The target was a DUF1798 family protein, with this sequence: MLQQCIESLMNDIIRIEHYFKASKDGQQFNFVMDIQPFTEKVDKHLSMLENYKVQVISLPLMNEKKYQLMIAHIKDLSVSCFFSKTSKKVFIDQFKAVKHELHYLNRMINT

The starting nanobody, numbered sequentially along its chain, was: QVQLVESGGGVVQPGRSLRLSCAASGSISSLSAMGWYRQAPGKQRELVASILSLSGATNYADSVKGRFTISRDNSKNTMYLQMNSLKPEDTAVYYCYAAPSYLAFFGKAEEYNYWGQGTQVTVSS

This is the structural model for those sequences.
Amino acid sequence: MLQQCIESLMNDIIRIEHYFKASKDGQQFNFVMDIQPFTEKVDKHLSMLENYKVQVISLPLMNEKKYQLMIAHIKDLSVSCFFSKTSKKVFIDQFKAVKHELHYLNRMINT
Amino acid sequence: QVQLVESGGGVVQPGRSLRLSCAASGSISSLSAMGWYRQAPGKQRELVASILSLSGATNYADSVKGRFTISRDNSKNTMYLQMNSLKPEDTAVYYCYAAPSYLAFFGKAEEYNYWGQGTQVTVSS
């Protein structure tokens, strides 16, 4: 269901923020054990959301361009969060935008 | 379809610098990662550097960290590799690549990469 897709992605961005903080604190991540499993999980959640694209882009504050940009930012964040050299300003700006959009979707589905 | 054209290769002495360029054209809005591979004679192709399209996060091979810098100029759809403090072991054909898959940032899922023609870099005394 669409609600479950949104909840899964909201959990994913919580993990993204956690990984970003850990990487800035000096934690190293292994591609096979840490990074690939997480990015594949996020990709699966995004593919499930695609089944509801028409419903999502029909919402008052959504459209095709915003939807595609949200997807692209989530994919990019799911990788960039593992690297300490990722700009904090760029990461936080992208993260806040995605978080805002997912909370909007969550509100609209529950009303 | 994506077309990639490299330039900037050449012959230089050790310790010198070169800047490679990769101009991208075509359906580039779907690309998630871009970067550079190199292949020395008798060796397998190896990832040198990569960059993510939106965040600009970068990844480097250990052998080039601190010497090479990857960057983009989005207004020109051009990616650059600044190569400083060049060594004879940097001699190779350098290929730019672009990919729809974020796994390509790590040098994975190469079957979906678009490739340039390659540019020769030779570092010799």

All structures and effects on binding were computed with a model, and none was measured.

Round 1 tested A57L in the binder's CDR2, where the alanine touched only target S80. Predicted binding was greatly improved, and this design became the running best. The leucine kept S80 and reached target F83 and K85, while the backbone of binder T58 gained a hydrogen bond to K85. The longer nonpolar side chain probably covered surface that alanine could not reach, outweighing the contacts lost by binder L52 with target S80 and by binder F105 with target F83.

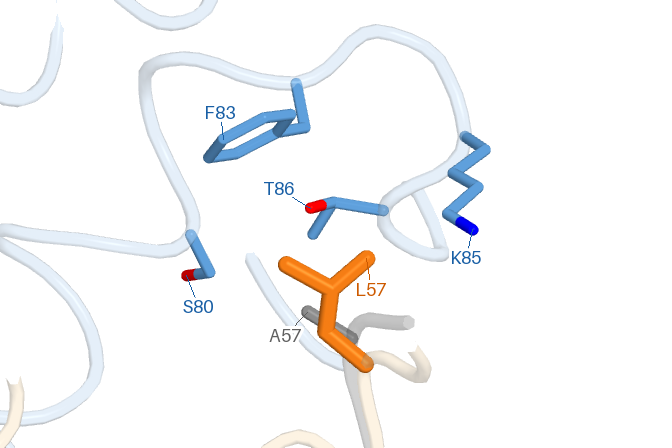
A57L is shown beside target S80, F83, K85 and T86, with the old side chain gray, the new one orange and target residues blue. Here and below, any dashes link polar atoms that lie close in one sampled model; the description keeps to bonds found in a majority of the models.

Round 2 combined L54M/F105L. Binder L54, in CDR2, packed against target A72, H73 and D76 and hydrogen-bonded to D76 through its backbone, while F105, in CDR3, rested on target V79. Computed binding went down sharply, and the pair was dropped. Methionine kept the same partners, but L105 only grazed V79. Losing the broad aromatic ring may have been the cost, although neither replacement was tested alone.

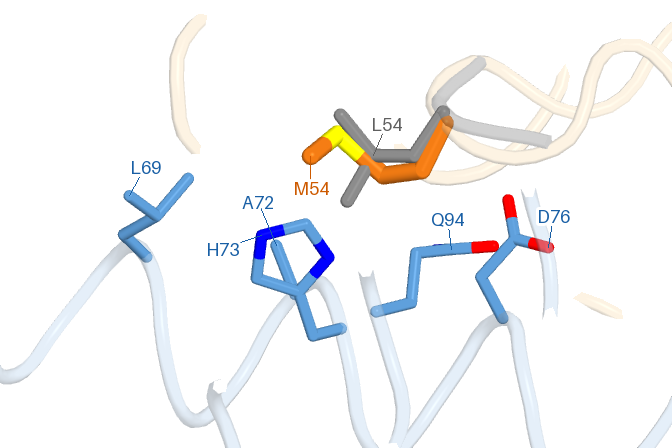
L54M is shown near target A72, H73 and D76.

In round 3, L52S changed a CDR2 leucine that lay against target D76 and V79. The variant was far inferior by the score and was discarded. The model could not place it reliably on the target, so its contacts were unknown. A small polar serine plausibly left a gap where leucine had covered the valine.

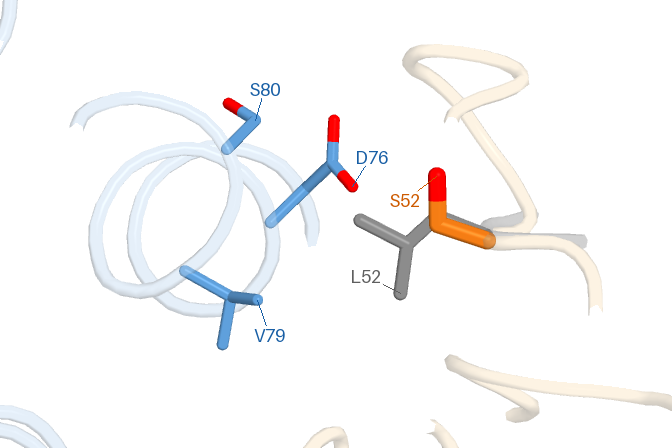
L52S is shown with target D76, V79 and S80.

Round 4 made the replacement N113L at a CDR3 position with no lasting target contact. Predicted binding was essentially unchanged, so the running best stayed. Leucine found no steady partner either, which suggested that this position lay outside the interface.

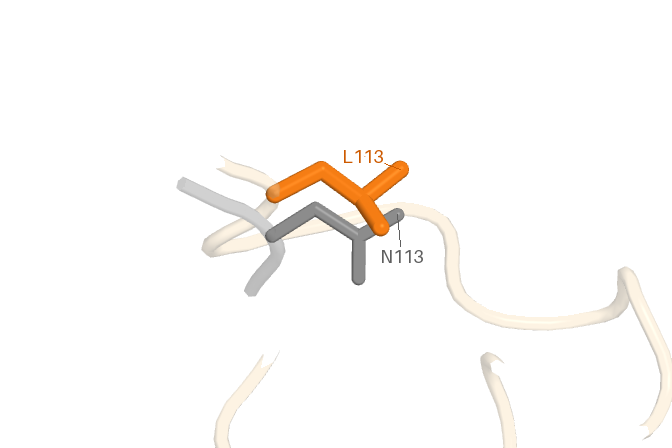
N113L is shown with no target residue close enough to draw.

Round 5 paired T58I/L103R. The backbone of binder T58 hydrogen-bonded to target K85, and L103, in CDR3, brushed target F31 and T39. Together the replacements were expected to reduce affinity, and neither was kept. Isoleucine preserved the backbone bond, while arginine came only fleetingly near target E40 and D43. The new charge apparently found no firm salt bridge to pay for it, but the loss could not be assigned to either replacement.

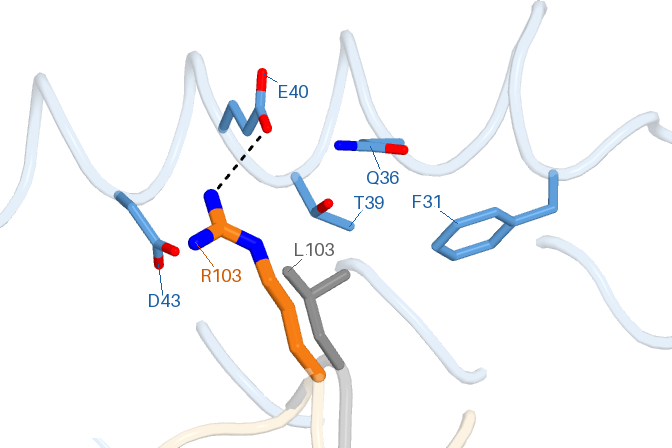
L103R is shown near target F31, T39, E40 and D43.

Round 6 tried S55A in CDR2, where the serine hydrogen-bonded to target D76 through both its backbone and its hydroxyl. Computed binding fell steeply, and the serine was retained. Alanine kept only the backbone bond, and binder L57 lost target S80, although binder Y102 gained a hydrogen bond to target D43. The result suggested that the hydroxyl was a valuable partner for the aspartate's carboxylate.

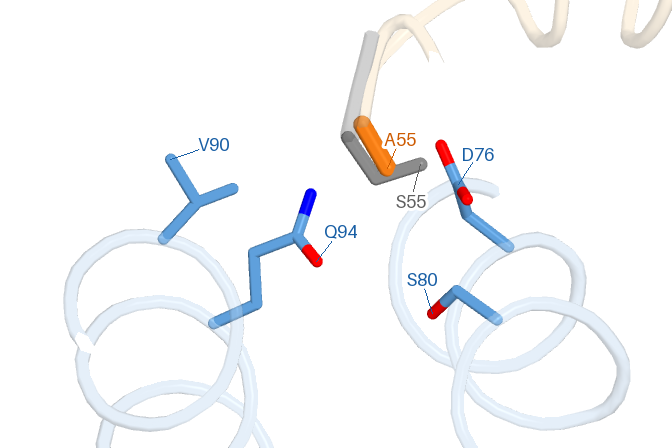
S55A is shown with target D76, S80, V90 and Q94.

Round 7 replaced the same doubly bonded serine through S55T. This design was inferior by the score and was set aside. Threonine preserved both bonds to target D76 and added packing against D76, S80 and V90, so the contacts did not explain the decline. Its extra methyl group may have fitted awkwardly.

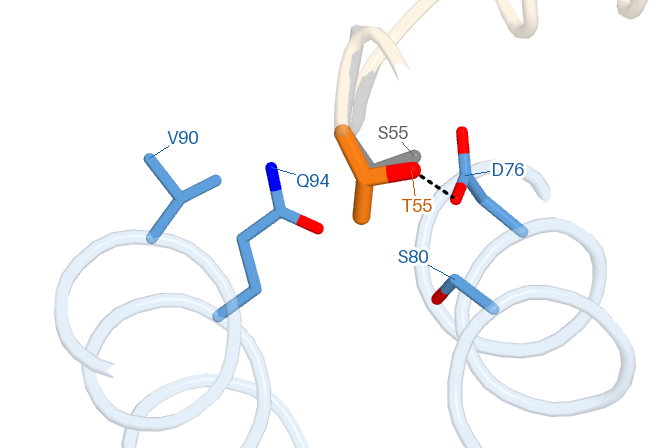
S55T is shown with target D76, S80, V90 and Q94.

In round 8, S55R put an arginine in place of that partner of target D76. Predicted binding was greatly reduced, leaving the running best as it was. No trustworthy pose emerged. Arginine can pair with aspartate, but it may have been too long to do so from a backbone already so close to D76.

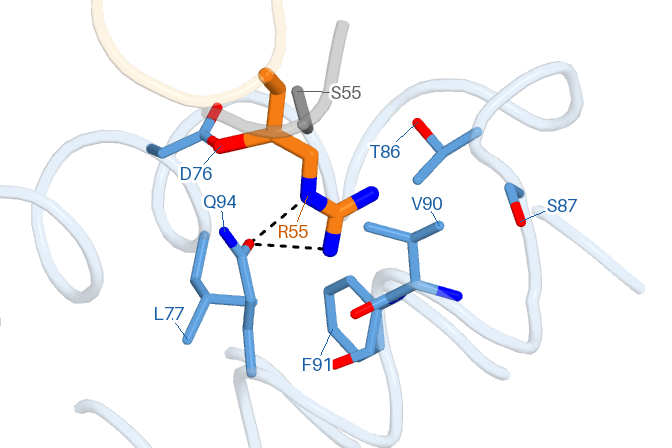
S55R is shown among target D76, L77, T86, V90, F91 and Q94.

Round 9 examined L54F, at the binder leucine lying on target A72, H73 and D76. Computed binding stayed about level, and the replacement was not adopted. Phenylalanine held those contacts and the backbone bond to D76, and also reached target L69. The site seemed to have room for a ring without rewarding the added contact.

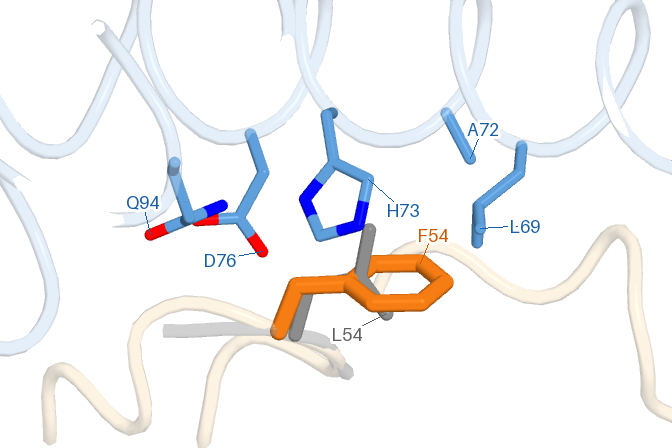
L54F is shown against target L69, A72, H73 and D76.

Round 10 applied S55L to the serine whose hydroxyl and backbone both engaged target D76. The replacement was expected to reduce affinity and was not carried forward. Leucine kept the backbone bond and packed against target D76, S80, V90, F91 and Q94, while binder L57 lost S80. The added packing may have partly repaid the missing hydroxyl, since the penalty was smaller than with alanine.

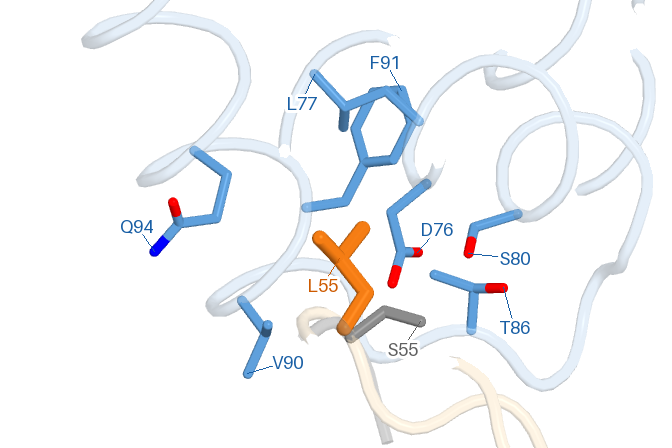
S55L is shown with target D76, S80, V90, F91 and Q94.

Round 11 brought together Y102R/N113L in CDR3. Binder Y102 packed against target K75 and V79, and N113 had no steady partner. Computed binding went up substantially, and the design, with both replacements, became the running best. Arginine formed a salt bridge with target D43 and hydrogen-bonded to target S78 and to the backbone of T39 and K75. It also packed against T39, K75 and V79.

Because L113 still made no steady contact and had been neutral alone, the gain most likely came from R102. Its long stem could preserve the packing, while its charged guanidinium tip could donate several hydrogen bonds at once.

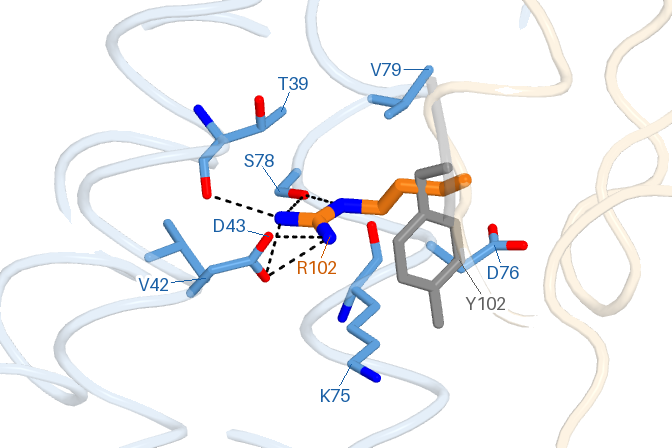
Y102R is shown with target T39, D43, K75, S78 and V79.

Round 12 tested S55Y on the new running best, where the serine still made both bonds to target D76. By the score the variant was far inferior, and it was dropped. Tyrosine kept the backbone bond and touched target V90, but its hydroxyl did not take over the serine's role. Binder L52 lost D76 and binder T58 lost a hydrogen bond to target K85, suggesting that the ring disturbed the surrounding loop.

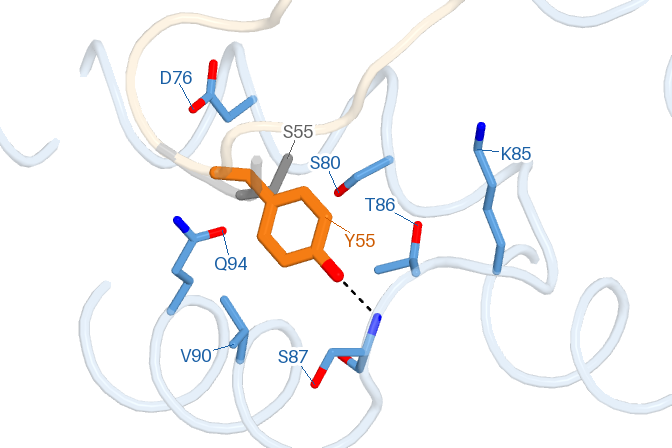
S55Y is shown near target D76, S80, K85 and V90.

Round 13 restored two starting residues with L57A/R102Y. Binder L57 by then touched target S80, F83, K85 and T86, and R102 held its polar network around target D43. Predicted binding was sharply reduced, so leucine and arginine stayed. Alanine only skimmed S80 and T86, and binder T58 lost both bonds to K85. Tyrosine packed against target T39, D43 and V79 and bonded to the T39 backbone, but the salt bridge was gone. Binder L52 and F105 regained target S80 and F83, respectively, apparently too little to compensate.

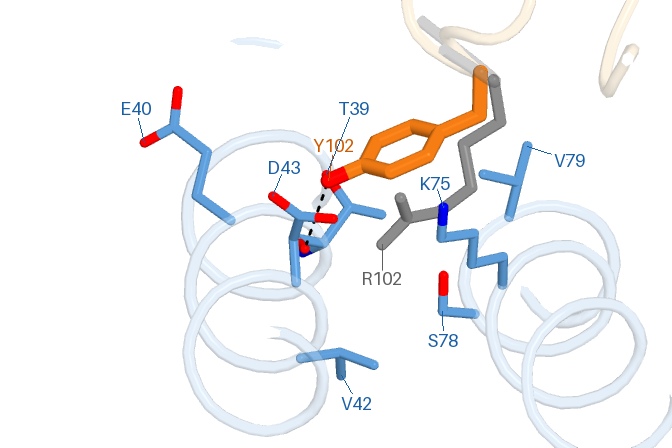
R102Y is shown with target T39, D43, K75, S78 and V79.

In round 14, F106W enlarged the CDR3 ring that sat against target F31, I35, V79 and F83. Computed binding went down, and the phenylalanine remained. Tryptophan touched the same residues, so the contacts offered no clear explanation. The larger indole may have matched this hydrophobic patch less well.

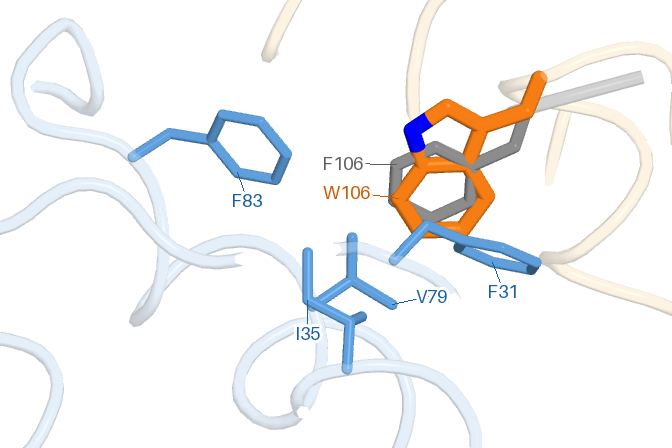
F106W is shown against target F31, I35, V79 and F83.

Round 15 revisited S55L, now alongside binder R102, again replacing the serine bonded twice to target D76. Predicted binding was reduced, and the running best stood. Leucine kept the backbone bond and packed against target D76, V90, F91 and Q94, but binder L57 lost target S80 and binder T58 lost a bond to target K85. Here too, nonpolar contact seemed an incomplete substitute for the hydroxyl.

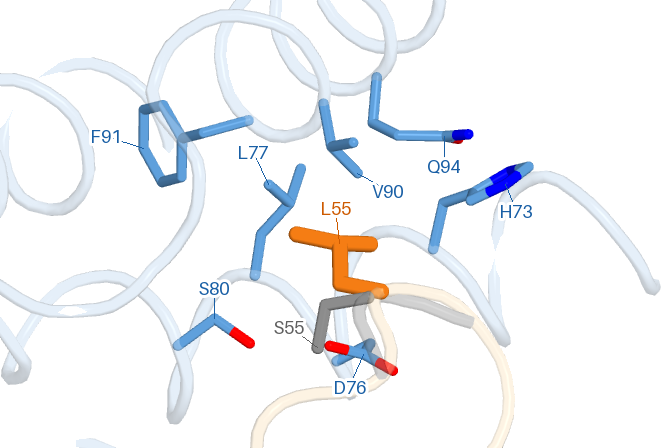
S55L is shown near target D76, V90, F91 and Q94.

Round 16 combined S32T/N59M. Binder S32, in CDR1, had no stable target contact, and N59, in CDR2, only grazed target K85. The pair was expected to leave affinity about the same and was not taken up. Threonine gained packing against target K75, methionine had no steady partner, and binder F105 lost target V79. These small changes may have been unimportant or may have cancelled out.

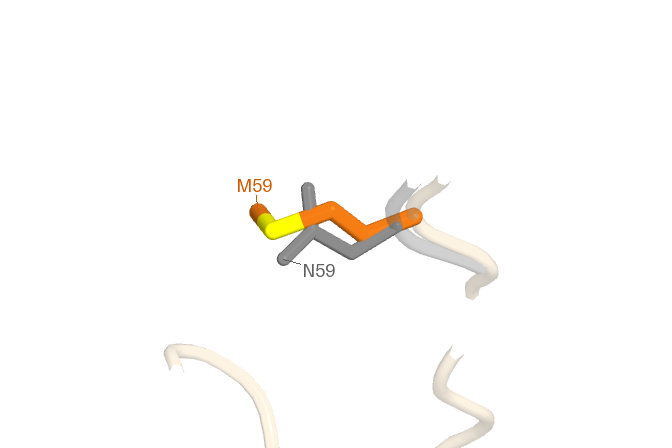
N59M is shown with no target residue within drawing range.

Round 17 tried R102K/F106L. Binder R102 bonded to target T39, D43, K75 and S78, and F106 covered target F31, I35, V79 and F83. The design was markedly inferior by the score, and both replacements were discarded. Lysine kept the salt bridge and most other contacts but lost the bond to the K75 backbone. Leucine retained only F31 and F83, while binder L103 gained packing on target T39. Thinner hydrophobic coverage and lysine's smaller bonding tip could both have contributed.

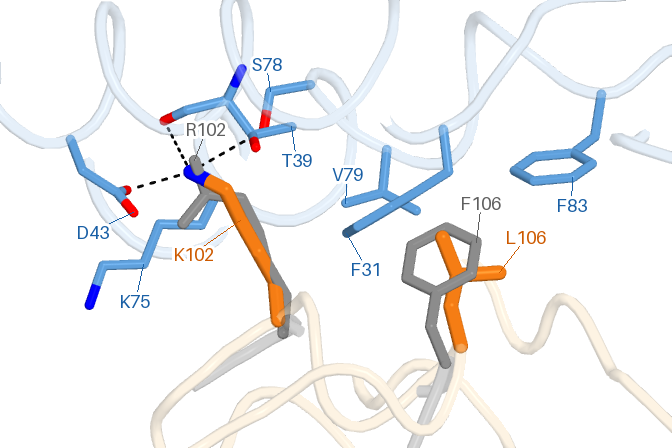
R102K/F106L is shown with target F31, T39, D43, K75, S78, V79 and F83.

Round 18 joined S55T/R102K, altering the binder's polar links to target D76 and D43 together. Computed binding dropped steeply, and the running best was kept. The nanobody shifted to a different pose, in which T55 packed against target A22 and hydrogen-bonded to target Q27, and K102 had no steady contact. Binder T58 lost a bond to target K85, and binder F105 lost target V79. Changing both anchors may have undermined the original pose, though their separate shares were unknown.

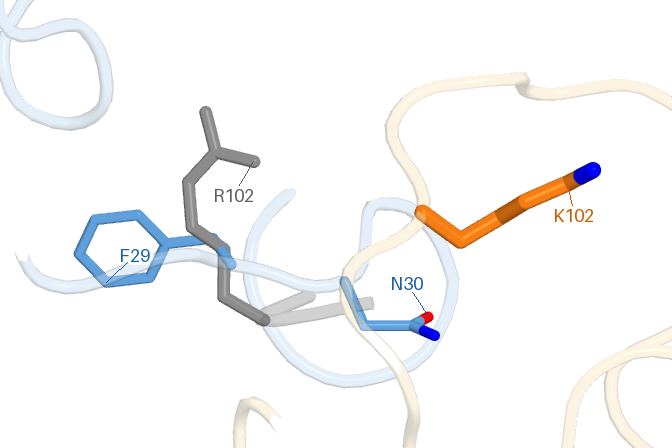
R102K is shown near target F29 and N30, with the old binder laid onto the new pose.

The best design overall came from round 11 and carried A57L/Y102R/N113L. It had a confidently modelled interface and was far superior to the start by the score. Its sequence was: QVQLVESGGGVVQPGRSLRLSCAASGSISSLSAMGWYRQAPGKQRELVASILSLSGLTNYADSVKGRFTISRDNSKNTMYLQMNSLKPEDTAVYYCYAAPSRLAFFGKAEEYLYWGQGTQVTVSS

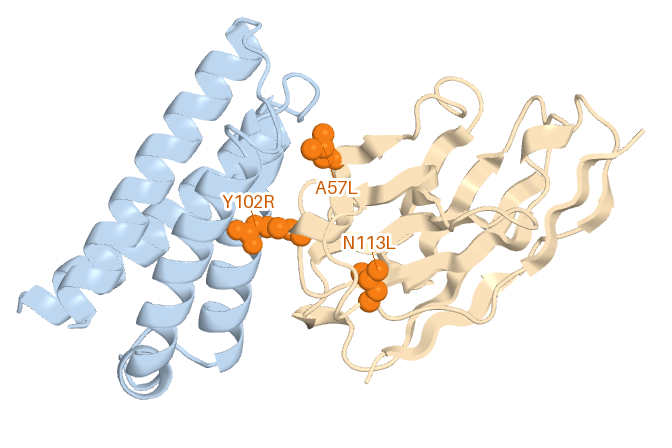
The whole final complex is shown with the target pale blue, the binder pale orange and the side chains that differ from the start as orange spheres.

For this target, the predictions favored an interface built from CDR2 and CDR3, with two polar anchors amid hydrophobic packing. One anchor was binder S55, small and able to offer a hydroxyl to target D76. The other was binder R102, pairing with target D43 and bonding to T39, K75 and S78. Around them, the favored binder residues were leucine at 57 against target S80, F83, K85 and T86, leucine at 52 over target D76 and V79, and phenylalanine at 106 on target F31, I35, V79 and F83. Binder position 54 accepted leucine or phenylalanine, and 113 seemed to matter little. Binder T58, L103 and F105 were best retained, on evidence from paired replacements only.

The predictions argued against every replacement tried at binder S55, against serine at 52 and against tryptophan at 106. Designs with lysine at 102 also fared poorly, though always alongside another replacement. Extra contacts alone did not ensure better predicted binding, which appeared to depend on matching each side chain's size and chemistry to its site.